Editing an antibody Fv against human SUSD2

An arginine, two places along from a glutamate, sat in a loop of the target, human Sushi domain-containing protein 2 (SUSD2). The same surface held a second arginine and a partly hydrophobic helical stretch.

Target sequence: RLASAFGDPHFVTFDGTNFTFNGRGEYVLLEAALTDLRVQARAQPGTMSNGTETRGTGLTAVAVQEGNSDVVEVRLANRTGGLEVLLNQEVLSFTEQSWMDLKGMFLSVAAGDRVSIMLASGAGLEVSVQGPFLSVSVLLPEKFLTHTHGLLGTLNNDPTDDFTLHSGRVLPPGTSPQELFLFGANWTVHNASSL

Starting Fv: VH: QVTLVESGGGVVQPGRSLRLSCAFSGFSLSTSGVGVGWIRQAPGKGLEWVAHIYWDDDKRYNPALKSRFTISRDNSKNTLYLQMNSLRAEDTAVYFCARDRYYDSGYWAFDIWGQGTTVTVSS VL: DIQMTQSPSFLSASVGDRVSITCKASQGISSYVAWYQQKPGKAPKLLIYAASTLQSGVPDRFSGSGSGTDFTLTISSLQPEDFATYYCQQLNSYPLTFGQGTKLEIK

All structures and binding effects were computed rather than measured, and may be mistaken. Binder residues are marked VH or VL and numbered sequentially along each chain; unmarked residues are the target's. Each candidate was made from the parent, the best design so far.

Candidate 1 carried VH Y54W in CDR-H2. The starting Fv had no reliable docked position, so the tyrosine's contacts were unknown. With the edit in place, predicted binding was as poor as the parent's. The larger ring alone did not settle the pose, and the edit was dropped.

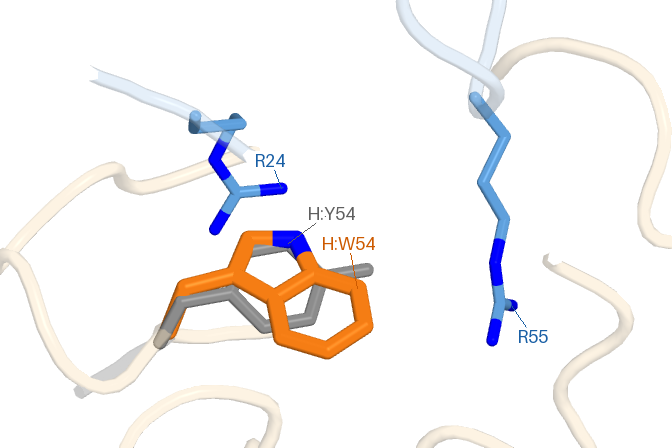
VH Y54W near target R24 and R55, with the old binder laid onto the new pose, the old side chain gray, the new one orange and target residues blue. Each close-up shows one of several predicted models, with close polar atoms joined by dashes; the description keeps to bonds found in a majority of the models.

Candidate 2 combined VH V34Y in CDR-H1 with VH Y54W and W55Y, again without known prior contacts. The prediction was far tighter binding, and this became the parent. VH Y34 hydrogen-bonded to Q178, and VH W54 lay against R24. VH Y55 packed on R24 and F181 and hydrogen-bonded to the R24 backbone. Aromatic rings suit arginine's flat guanidinium group, which may have helped, but no single edit could be credited.

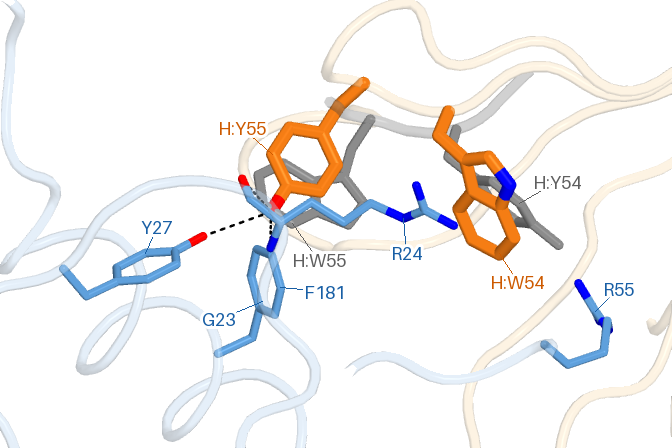
VH W55Y and Y54W near target G23, R24, Y27, R55 and F181, with the old binder laid onto the new pose.

Candidate 3 paired VH G35D with VH Y107G in CDR-H3; neither old residue had a steady contact. Predicted affinity was about level, and the parent stayed. VH D35 formed a salt bridge with R55, but the bridge from VH D56 to R24 disappeared, so one ion pair may have offset the other.

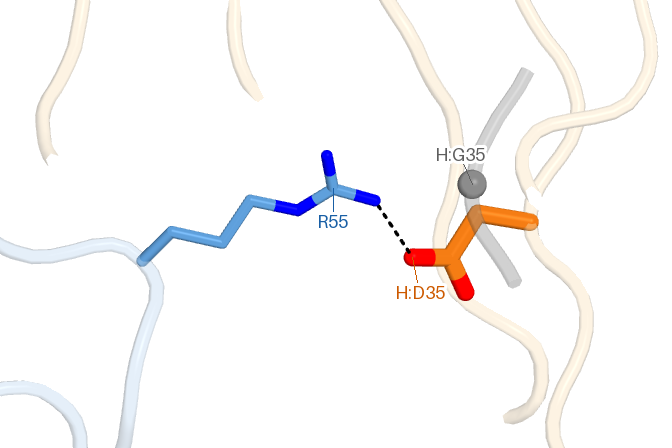
VH G35D beside target R55.

Candidate 4 carried VL Y94D, replacing a CDR-L3 ring that rested on R55. With this edit, the binder was predicted to fall far below the parent, which was kept. No dependable pose remained. Although aspartate complements arginine's charge, this position apparently needed the ring's reach and packing surface.

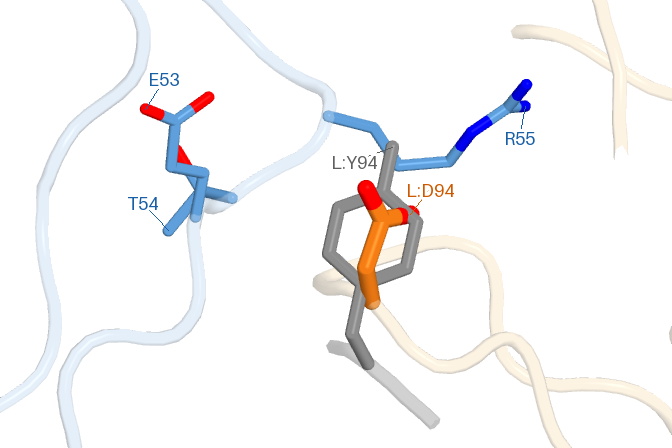
VL Y94D near target E53, T54 and R55.

Candidate 5 introduced VH S32L, G35D and G106S. VH S32 had grazed F181, VH G106 had grazed D8, and VH G35 had no stable partner. Much tighter binding was predicted, and all three edits were carried forward. VH L32 packed on L182, VH D35 bridged to R55, and VH S106 made no lasting contact. Elsewhere, VH Y102 gained a hydrogen bond to N22. Leucine against the hydrophobic helix was a plausible contributor, though it was not tested alone.

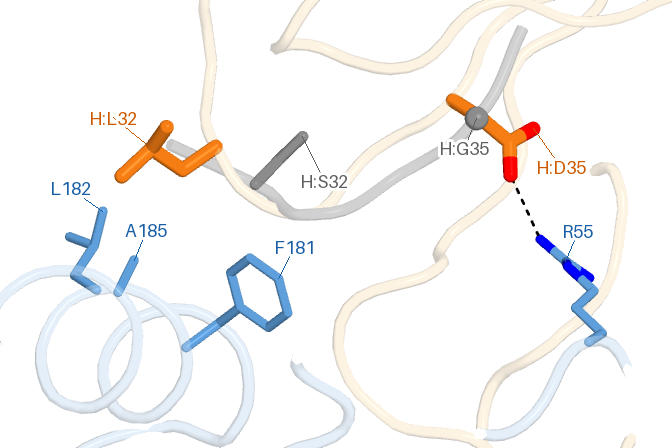
VH S32L and G35D near target R55, F181, L182 and A185.

Candidate 6 carried VH L32P and Y55W with VL Q27L and S93T. The first three old residues packed on L182, F181 and M48, respectively, while VL S93 brushed M48 and the T52 to R55 stretch. Predicted affinity was near parity, so the parent stood. VH P32 touched F181 and L182, VH W55 kept F181, VL L27 met M48 and N50, and VL T93 hydrogen-bonded to T52 and the E53 backbone. Lost packing between VH Y34 and Q178 may have counterbalanced these additions.

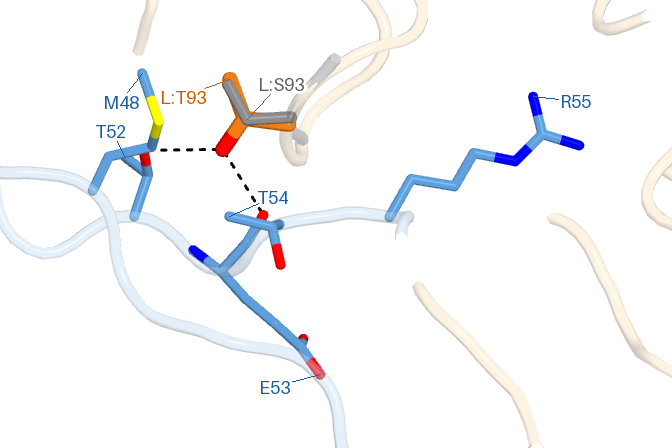
VL S93T near target M48, T52, E53, T54 and R55.

Candidate 7 combined VH Y107G with VL A50D and N92H. VH Y107 packed on P177 in this parent, VL A50 in CDR-L2 had no steady contact, and VL N92 shared a backbone hydrogen bond with R55. With these edits, the binder roughly matched the parent in predicted binding and was set aside. Neither VH G107 nor VL D50 engaged the target. VL H92 kept the bond, presumably because it involved only main-chain atoms.

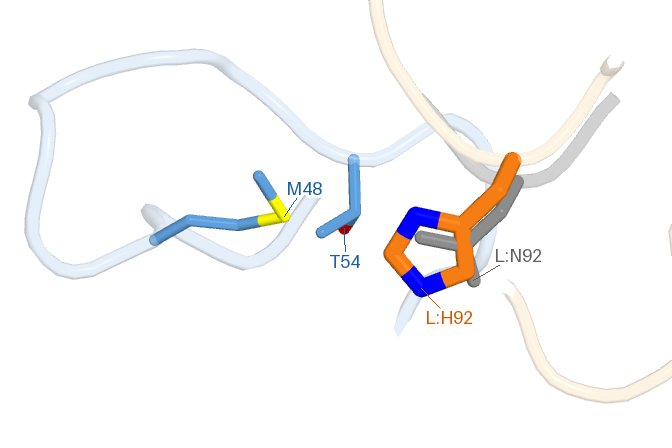
VL N92H near target M48 and T54.

Candidate 8 brought VH D100E together with VL Y32H and N92E. VH D100 had a salt bridge to R55, VL Y32 a hydrogen bond to D8, and VL N92 its backbone bond. Modelled binding held about steady, and the parent remained. VH E100 preserved the bridge, suggesting that a longer acid could serve. VL E92 kept the backbone bond and added packing on M48, while VL H32 lost D8.

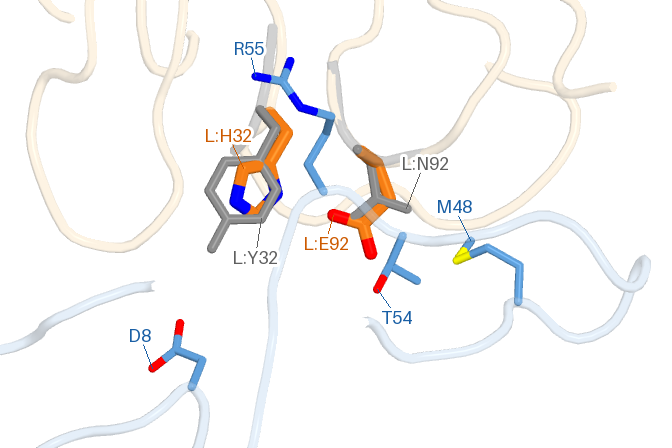
VL N92E and Y32H near target D8, M48, T54 and R55.

Candidate 9 repeated VH Y107G, VL A50D and VL N92H and added VH H52E, where the histidine only skimmed R55. The variant gave a predicted affinity gain and became the parent. Comparison with candidate 7 showed that VH H52E made the difference in this background, yet the glutamate hardly touched R55 either. VH D35 switched its bridge from R55 to R24, VH W54 reached P45, and VH Y55 regained packing on R24. Extra negative charge near the arginines may have encouraged this rearrangement.

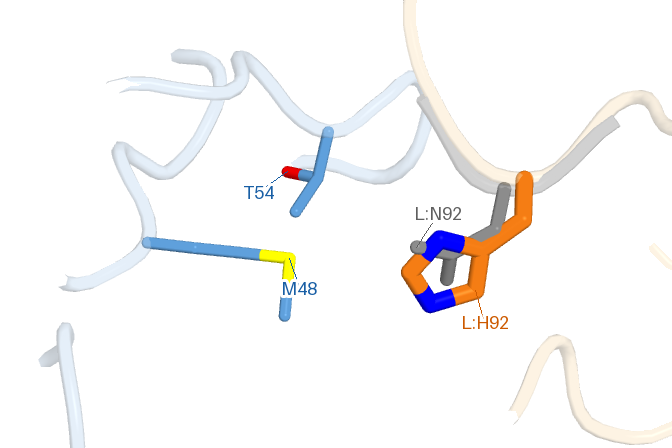
VL N92H beside target M48 and T54.

Candidate 10 carried VH S106R, at a position without steady contact, and VL S93T, where serine lightly touched M48 and T52 to R55. With both in place, the binder was predicted to perform about like the parent, which stayed. VH R106 found no partner and VL T93 only brushed the loop, so both positions seemed peripheral.

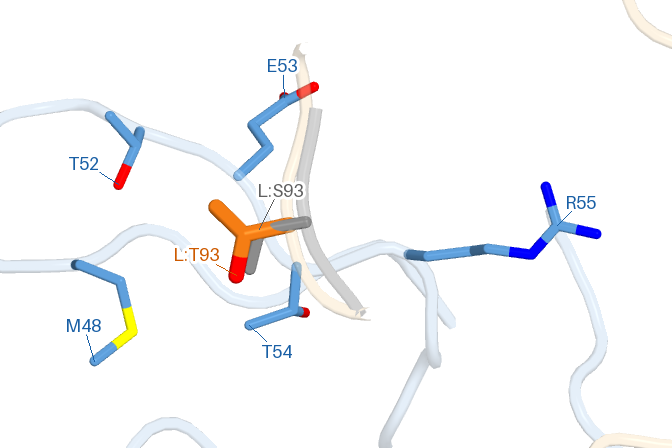
VL S93T beside target M48, T52, E53, T54 and R55.

Candidate 11 carried VH D100Y, replacing the CDR-H3 acid that bridged to R55. Looser binding was predicted, and the edit was dropped. The tyrosine packed on R55 and hydrogen-bonded to it, while VH D35 swung from R24 back to R55. Since glutamate had been tolerated here, the missing charge was the likely cost.

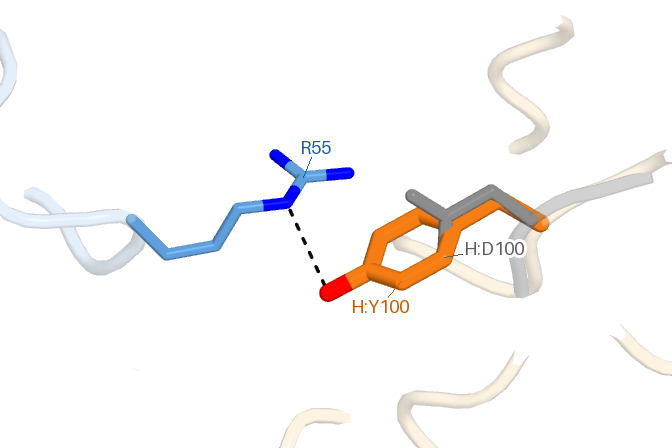
VH D100Y beside target R55.

Candidate 12 was the reversion VL D50A, removing an aspartate with no steady target contact. The result was a large loss of predicted affinity, and the aspartate stayed. Alanine made no contact either, but VH L32 lost its packing on L182, VH D56 on R24 and VH R60 on E53. Direct contacts did not explain this; a longer-range electrostatic effect was one possibility.

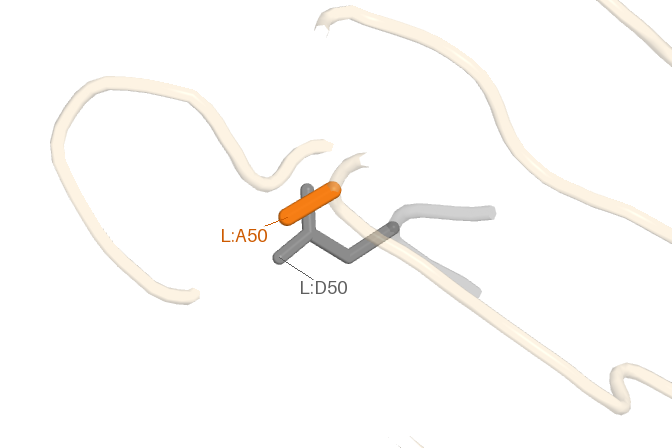
VL D50A, with no target residue close enough to draw.

Candidate 13 carried VH Y55W alone, where tyrosine packed on R24 and F181. With tryptophan in place, the binder was predicted to underperform the parent by a wide margin and was discarded. The bulkier ring kept F181 but lost R24, and neighboring VH W54 and D56 lost packing too. The same edit may have been tolerated in candidate 6 because that parent's tyrosine packed only on F181, or because the accompanying edits compensated.

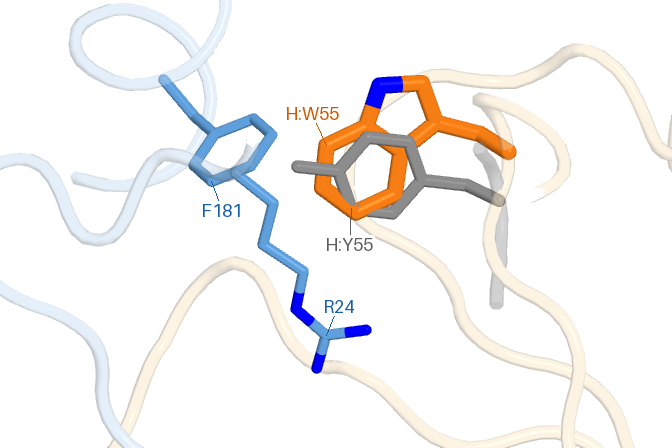
VH Y55W near target R24 and F181.

Candidate 14 paired VH S106R with VL D50Y; neither old residue steadily touched the target. Far weaker binding was predicted, and the parent was retained. Neither new residue made a stable contact, but R24 lost its bridge to VH D35 and its packing with VH Y55 and D56. Candidates 10 and 12 suggested that removing VL D50 was the likelier cause, acting indirectly.

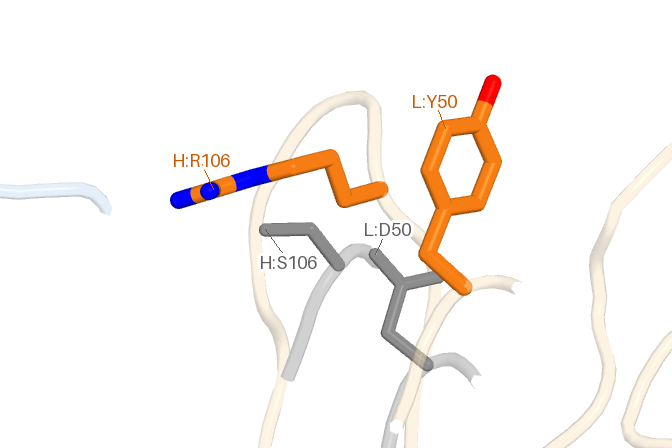
VH S106R and VL D50Y, with no target residue close enough to draw.

Candidate 9 was the best design overall, with a confidently modelled interface and far better predicted binding than the start. It carried VH S32L, V34Y, G35D, H52E, Y54W, W55Y, G106S and Y107G, plus VL A50D and N92H.

Final Fv: VH: QVTLVESGGGVVQPGRSLRLSCAFSGFSLSTLGYDVGWIRQAPGKGLEWVAEIWYDDDKRYNPALKSRFTISRDNSKNTLYLQMNSLRAEDTAVYFCARDRYYDSSGWAFDIWGQGTTVTVSS VL: DIQMTQSPSFLSASVGDRVSITCKASQGISSYVAWYQQKPGKAPKLLIYDASTLQSGVPDRFSGSGSGTDFTLTISSLQPEDFATYYCQQLHSYPLTFGQGTKLEIK

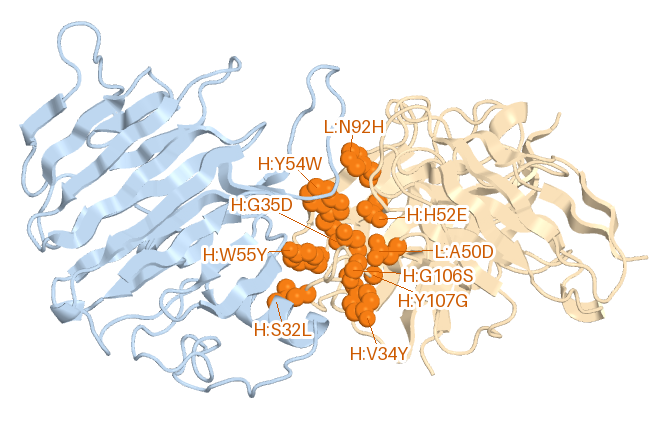
The whole final complex, with the target pale blue, the binder pale orange and side chains that differ from the start as orange spheres.

Overall, the predictions favored surrounding both target arginines with acids and aromatic rings. R24 took salt bridges from VH D35 and D56 and packing from VH W54, Y55 and Y102. R55 took a bridge from VH D100, packing from VH Y102 and W108 and VL L91 and Y94, and backbone hydrogen bonds from VH R101 and VL H92. The helix from P177 to L182 was met by hydrophobic and aromatic side chains at VH L32, Y55 and Y103, while the basic VH R60 paired with E53.

The predictions also favored acids at VH 52 and VL 50, despite little or no direct contact. They argued against removing the negative charge at VH 100 or VL 50, trading the VL Y94 ring for aspartate, or enlarging VH Y55 to tryptophan in the final interface.